Engineer: The target is a bacterial YCII-related domain-containing protein: MKYGFLLLLAVFFFNSGFAQTKKEKTFKDGDYVMKQYYFVMLTKGARRHEITDTAIINKIQAGHLANIDRLAKEGKILVAGPFGDNGDWRGIFIFDCETQEEVEKLLQSDPAIAAGRLAYEIHPWWTAKNAVFK
The starting nanobody, numbered sequentially along its chain, is: QVQLQESGGGLVQAGGSLRLSCAKSGRSSVTFVMGWFRQAPGKEREFVAAIKRPDDSTNYADSVKGRFTILRDKGMNTAYLQMNSLEPEDTAVYYCAAATNFGYGESDMDFWGQGTQVTVSS

Predicted starting complex, target first:
């Protein structure tokens, strides 16, 4: 009886704690389930003009595309795409991550960001869960 | 991953013509601009010409307008630079480049070829 009570208390405590600290941020808004994603604006980085060696640029860009492919396969990046105009804004990512700290860490693994060819802004972004473009 | 390969460089007499080609291969990637830059010895790399998808609108450096034409081959991911009425001042290494956005500046380019030498003798 004493050992059974301690086991039940420990299991219940762990399950409750883990369940509450790992979840998506969601709420119901009428018939919709709203979910928080992370919107990332990619901009020209501060060192973009300093990096002019074409072999270095090619290597950075290859790593950038490979990092996007990896994060998409892991389910971390849901959307990636460039802007179709000429400006300081280069593209966006939509991340499905639990925290902004996770997004920050994943962005630092991008060689274009690490080299300073790209910079970024991270914004928590709410929309209908699993929204699709029609 | 994405590779650009130039061809068609060489030695030509002043007044002559030359056609450069740039083939994009490897990983598929969205590119909206293909273009050419050149660098003469001791000079900075400079813009020559660019063509945009999908409407094939073009831009040229003033120094080459009317003499150079940029073209794109449908279905092959190839850009061409037709260079006519060549002058000794056109002597340079010519680089193919491509951008994932609509910019034509050197810092807008995300992919670069290795370069091909064009030499115009007087």
């Amino acid at each position: 009886m004493k050992y059974g009570f301690l086991l039940l208390l420990a299991v219940f405590f762990f399950n409750s704690g883990f369940a509450q600290t790992k979840k998506e941020k969601t709420f119901k808004d009428g018939d919709y389930v709203m979910k928080q994603y992370y919107f990332v604006m990619l901009t020209k980085g501060a060192r973009r003009h300093e990096i002019t060696d074409t072999a270095i640029i090619n290597k950075i860009q290859a790593g950038h595309l490979a990092n996007i492919d990896r994060l998409a396969k892991e389910g971390k990046i849901l959307v990636a795409g460039p802007f179709g105009d000429n400006g300081d804004w280069r593209g966006i990512f939509i991340f499905d991550c639990e925290t902004q700290e996770e997004v920050e860490k994943l962005l630092q693994s991008d060689p274009a960001i690490a080299a300073g060819r790209l910079a970024y802004e991270i914004h928590p972004w709410w929309t209908a869960k699993n929204a699709v473009f029609k | 991953q994405v590779q650009l390969q130039e061809s068609g460089g060489g030695l030509v007499q002043a007044g002559g013509s030359l056609r450069l080609s740039c083939a994009k291969s490897g990983r598929s990637s969205v590119t909206f601009v293909m273009g050419w830059f050149r660098q003469a010895p001791g000079k900075e790399r400079e813009f020559v010409a660019a063509i945009k998808r999908p409407d094939d609108s073009t831009n040229y450096a003033d120094s080459v307008k009317g003499r150079f034409t940029i073209l794109r081959d449908k279905g092959m991911n190839t850009a061409y630079l037709q260079m006519n009425s060549l002058e000794p001042e056109d002597t340079a290494v010519y680089y193919c480049a491509a951008a994932t956005n609509f910019g034509y500046g050197e810092s807008d380019m995300d992919f670069w070829g290795q370069g091909t030498q064009v030499t115009v003798s007087s």

Analyst: All structures and binding outcomes here are computed predictions rather than measurements.

Engineer: The first trial is G103K in the binder's CDR3, where Gly103 only grazes the target's Asn86. What happens?

Analyst: It is predicted to bind worse, and the model cannot place the binder reliably. A long, charged side chain may not suit this spot. Gly103 stays.

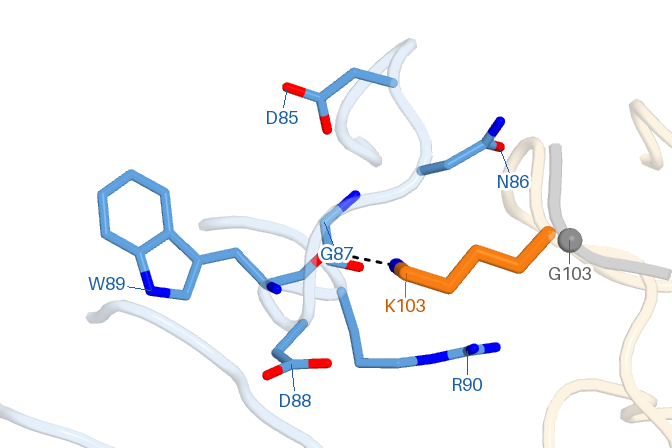
G103K near the target's Asn86 and Asp88, with the old side chain gray, the new one orange and target residues blue. Each close-up shows one of several predicted models, with close polar atoms joined by dashes; the discussion ignores those that don't recur across predictions.

Engineer: What about D108Y? In CDR3, Asp108 forms salt bridges with the target's Lys44 and Arg90, and its backbone hydrogen-bonds to Arg90.

Analyst: That is a large predicted loss, with the binder's placement uncertain. Neutral tyrosine cannot form those salt bridges, a likely cause. The edit is dropped.

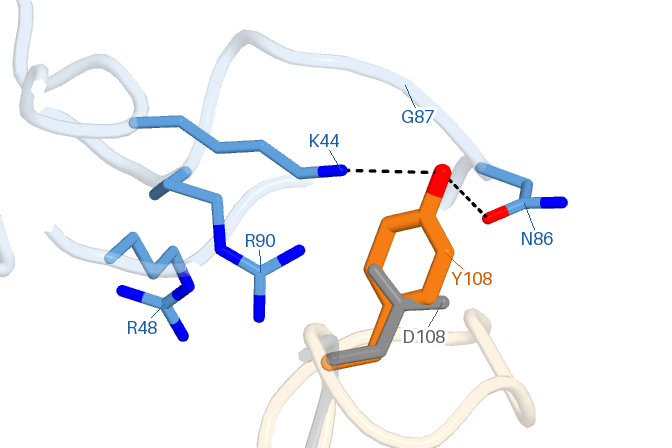
D108Y beside the target's Lys44, Arg48 and Arg90.

Engineer: T100Q changes a CDR3 threonine that only brushes the target's Gln61 and Pro82.

Analyst: Predicted affinity increases greatly, making this the best design so far. Gln100 hydrogen-bonds to Gln61, probably thanks to its longer reach. Elsewhere, the binder's Val30 and Phe32 settle against the target's Pro82 and Gly84, respectively. The target's Arg90 gains a hydrogen bond from Asn101, but loses its bond to Asp108's backbone and its salt bridge with Asp110. The benefit may come from this whole rearrangement.

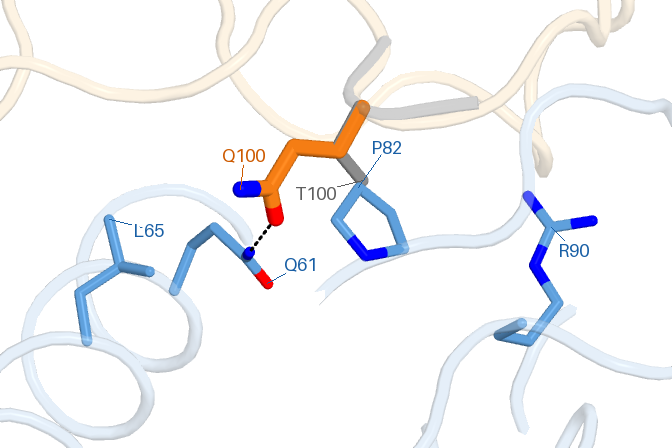
T100Q with the target's Gln61, Leu65, Pro82 and Arg90.

Engineer: With Gln100 in place, what does S107Y do? Ser107 in CDR3 rests against and hydrogen-bonds to the target's His49, while its backbone bonds to Arg48.

Analyst: Predicted binding is essentially unchanged. Tyrosine keeps the backbone bond and lies against His49 and Thr52, but loses the hydrogen bond to His49, perhaps an even trade. Ser107 remains.

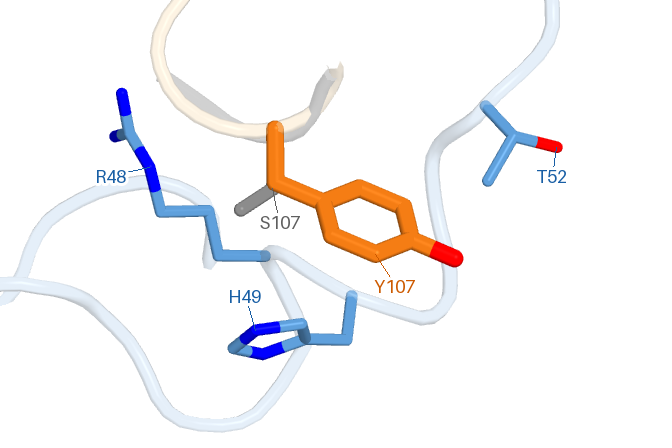
S107Y with the target's Arg48, His49 and Thr52.

Engineer: And D108K? Asp108 now pairs only with the target's Lys44.

Analyst: The design is far less likely to bind, by the model. Lysine hydrogen-bonds to the target's Asn86 and the backbone of Gly87, and the binder's Asp110 regains its bridge to Arg90. But the Lys44 bridge is gone, and a positive charge sits near Arg90. Together with the tyrosine result, this suggests the position needs a negative charge, so Asp108 stays.

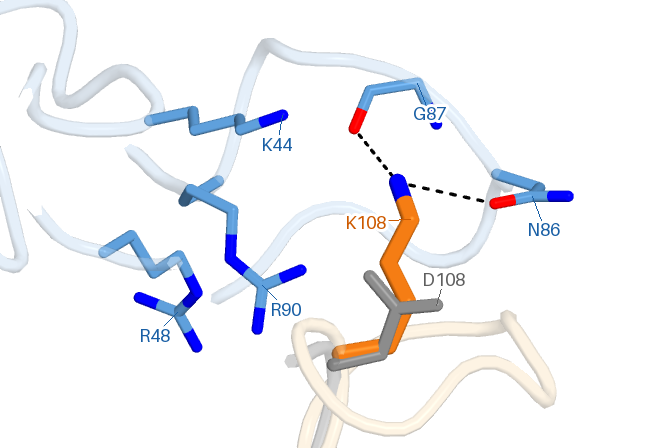
D108K among the target's Lys44, Asn86, Gly87 and Arg90.

Engineer: Next is D110T. Asp110 in CDR3 forms salt bridges with the target's Arg48 and Arg117 and leans on Gln61.

Analyst: Predicted affinity falls sharply, and no dependable binding arrangement emerges. Threonine has no charge to offer the arginines, which probably matters. It is not kept.

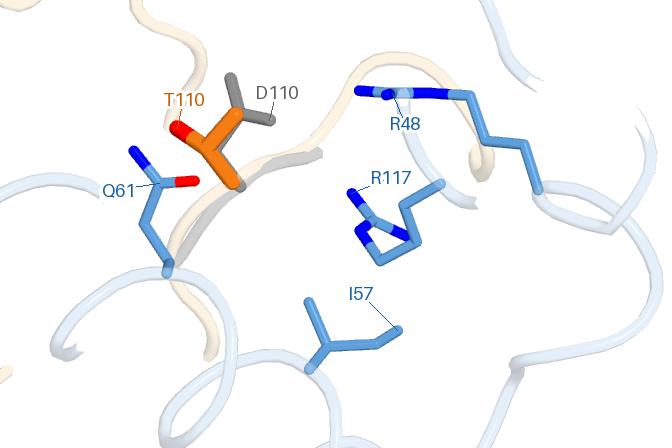
D110T near the target's Arg48, Gln61 and Arg117.

Engineer: How does D110S compare, replacing the same arginine-paired aspartate?

Analyst: It is predicted to bind worse than the best design so far, though the drop is smaller than with threonine. Serine still touches Gln61, but the salt bridges vanish. A hydroxyl seems a poor substitute for the carboxylate, which stays.

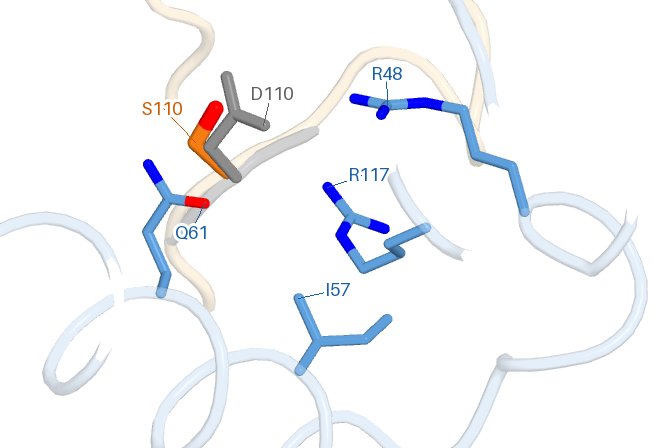
D110S with the target's Arg48, Gln61 and Arg117.

Engineer: And D110P, at that same site by Arg48 and Arg117?

Analyst: The result is a large predicted loss, without a trustworthy placement, so Asp110 is retained. All three replacements remove the charge, the likely common cause. Proline's ring and threonine's branching may also constrain the backbone more than serine does.

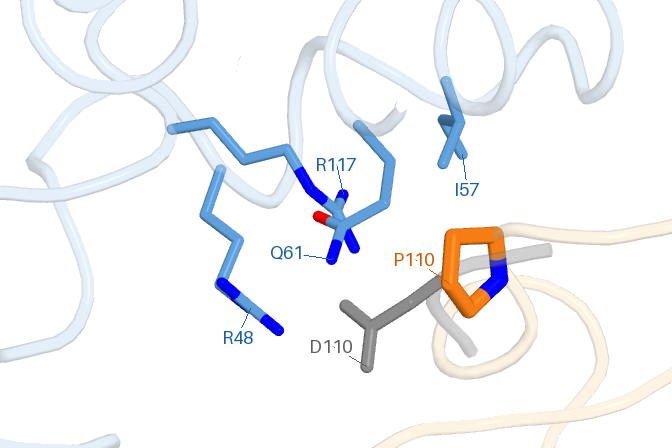
D110P with the target's Arg48, Ile57, Gln61 and Arg117.

Engineer: What about F102W in CDR3? Phe102 lies against the target's Gly84 and Asp85, with a backbone-to-backbone hydrogen bond to Asp85.

Analyst: Predicted affinity holds about level. Tryptophan keeps the bond and contact with Asp85 but no longer rests on Gly84. A bigger ring apparently adds nothing, and the edit is set aside.

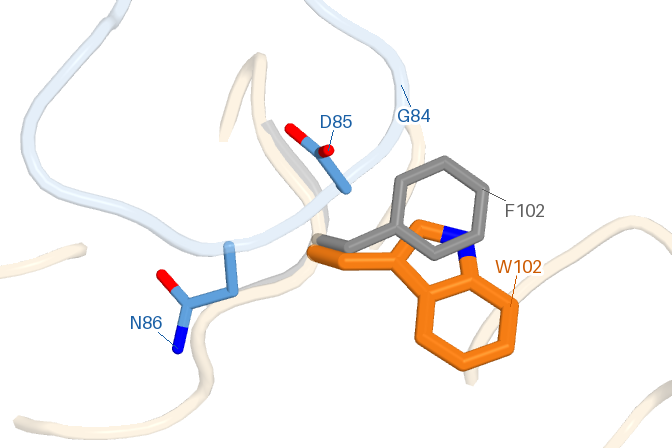
F102W beside the target's Gly84, Asp85 and Asn86.

Engineer: F102S swaps that same ring, lying on Gly84 and Asp85, for a small polar group.

Analyst: That gives a predicted gain and becomes the best design so far. Ser102 keeps both interactions with Asp85 and adds a hydrogen bond to Gly84's backbone. This target loop seems better served by a hydrogen-bonding partner than by aromatic bulk.

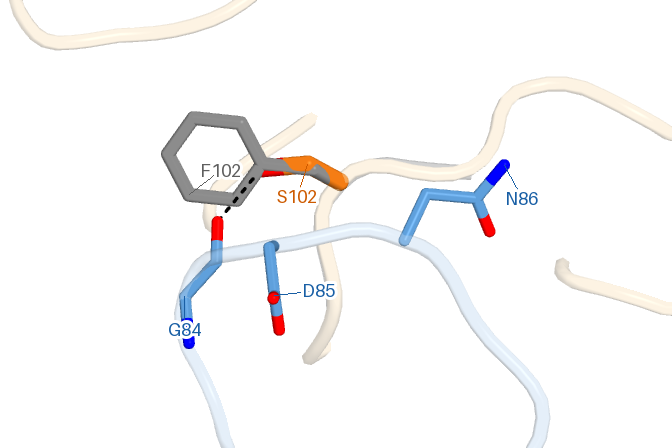
F102S beside the target's Gly84, Asp85 and Asn86.

Engineer: With Gln100 and Ser102 carried forward, what does G103R do? The glycine still just skims the target's Asn86.

Analyst: It is predicted to bind much worse. Arginine forms a salt bridge with the target's Asp88, touches Asn86 and hydrogen-bonds to its backbone, while the binder's Asp108 and Asp110 recover their bonds to Arg90. However, it also brings positive charge close to the target's Lys44. Repulsion or the loss of glycine's flexibility could explain both this and the lysine result. Gly103 stays.

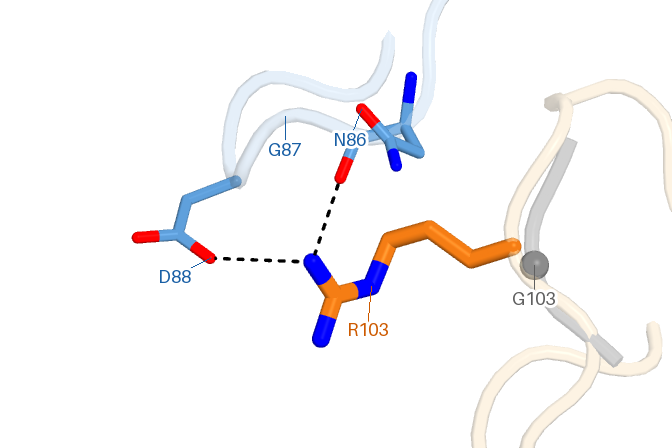
G103R with the target's Asn86, Gly87 and Asp88.

Engineer: Then N101E in CDR3. Asn101 hydrogen-bonds to the backbones of the target's Phe83 and Arg90, and also bonds to and rests against Arg90's side chain.

Analyst: The design is less likely to bind, by the model. Glutamate touches Pro82 and Arg90 and forms a salt bridge with the latter, and Asp108's backbone bond to Arg90 returns. But asparagine's bonds to the target backbone disappear, as does Ser102's bond to Asp85. An amide can donate hydrogen bonds where a carboxylate cannot, which may outweigh the charge pairing. Asn101 remains.

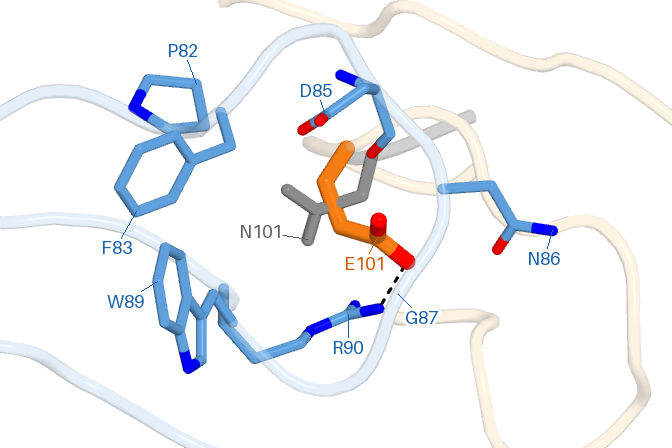
N101E with the target's Pro82, Phe83, Asp85 and Arg90.

Engineer: In CDR1, R27M replaces an arginine that lies along the target's Leu65 and forms a salt bridge with Asp69.

Analyst: Predicted affinity decreases. Methionine preserves the Leu65 contact but not the bridge, so nonpolar contact alone appears insufficient. The edit is discarded.

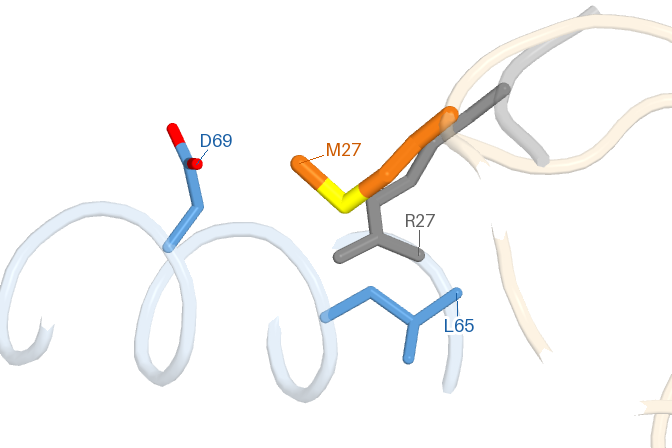
R27M with the target's Leu65 and Asp69.

Engineer: And R27S, shortening that same partner of Leu65 and Asp69?

Analyst: This is also a predicted loss. Serine hardly reaches Leu65 and makes no salt bridge. Both replacements give up the pairing with Asp69, the probable cause, so Arg27 stays.

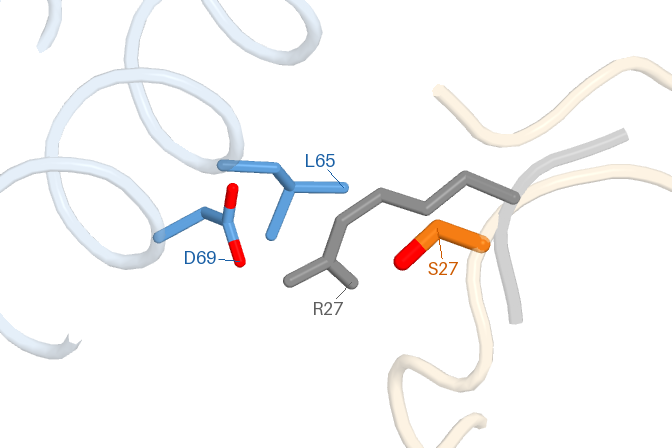
R27S with the target's Leu65 and Asp69.

Engineer: What about P54A in CDR2? The binder's Pro54 has no consistent contact with the target.

Analyst: It is predicted to bind better and becomes the best design so far. Alanine makes no consistent contact either, so the contacts do not explain the gain. Removing proline might let CDR2 relax, but that is speculation.

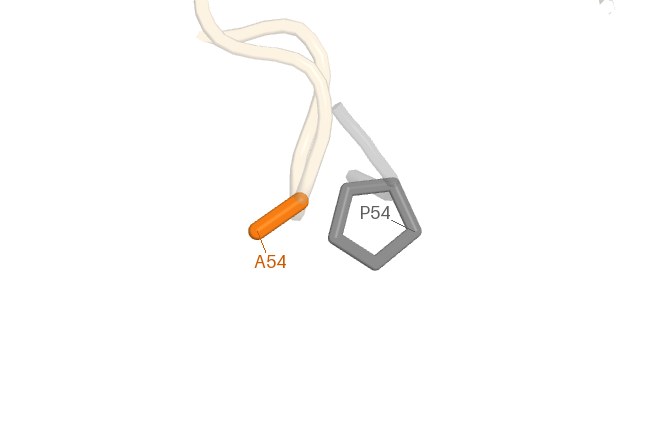
P54A, with no target residue close enough to be drawn.

Engineer: Which design is best overall?

Analyst: The one carrying P54A/T100Q/F102S, which is predicted to bind far better than the start, with a confidently modeled interface: QVQLQESGGGLVQAGGSLRLSCAKSGRSSVTFVMGWFRQAPGKEREFVAAIKRADDSTNYADSVKGRFTILRDKGMNTAYLQMNSLEPEDTAVYYCAAAQNSGYGESDMDFWGQGTQVTVSS

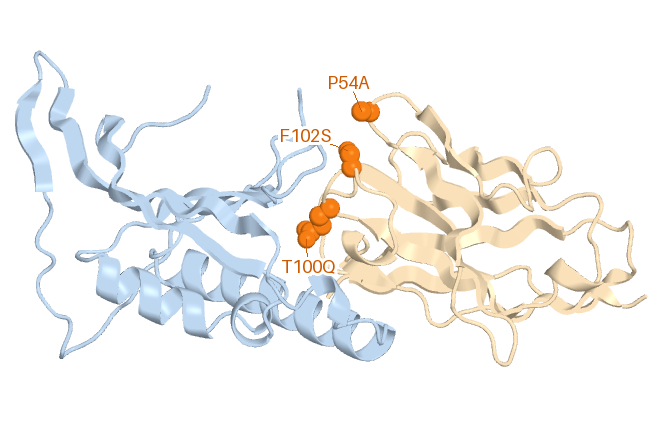
The final complex, with the target pale blue, the binder pale orange and side chains differing from the start as orange spheres.

Engineer: So what does this target want from a binder?

Analyst: The predictions favor matched charges: the binder's Asp108 facing Lys44, Asp110 facing Arg48 and Arg117, and Arg27 facing Asp69. They also favor neutral hydrogen-bonding side chains in CDR3: Gln100 reaching Gln61, Asn101 engaging Phe83 and Arg90, and Ser102 meeting the backbone of Gly84. The binder's Phe111 and Trp112 lie against the target's helical residues, including Leu65 and Ile57, though no trial tests them. Away from the interface, alanine is preferred to proline at binder position 54.

The model argues against removing those charges, putting lysine or arginine in place of Gly103, or trading Asn101's backbone partners for a salt bridge. Larger aromatic side chains at binder positions 102 and 107 bring no predicted benefit.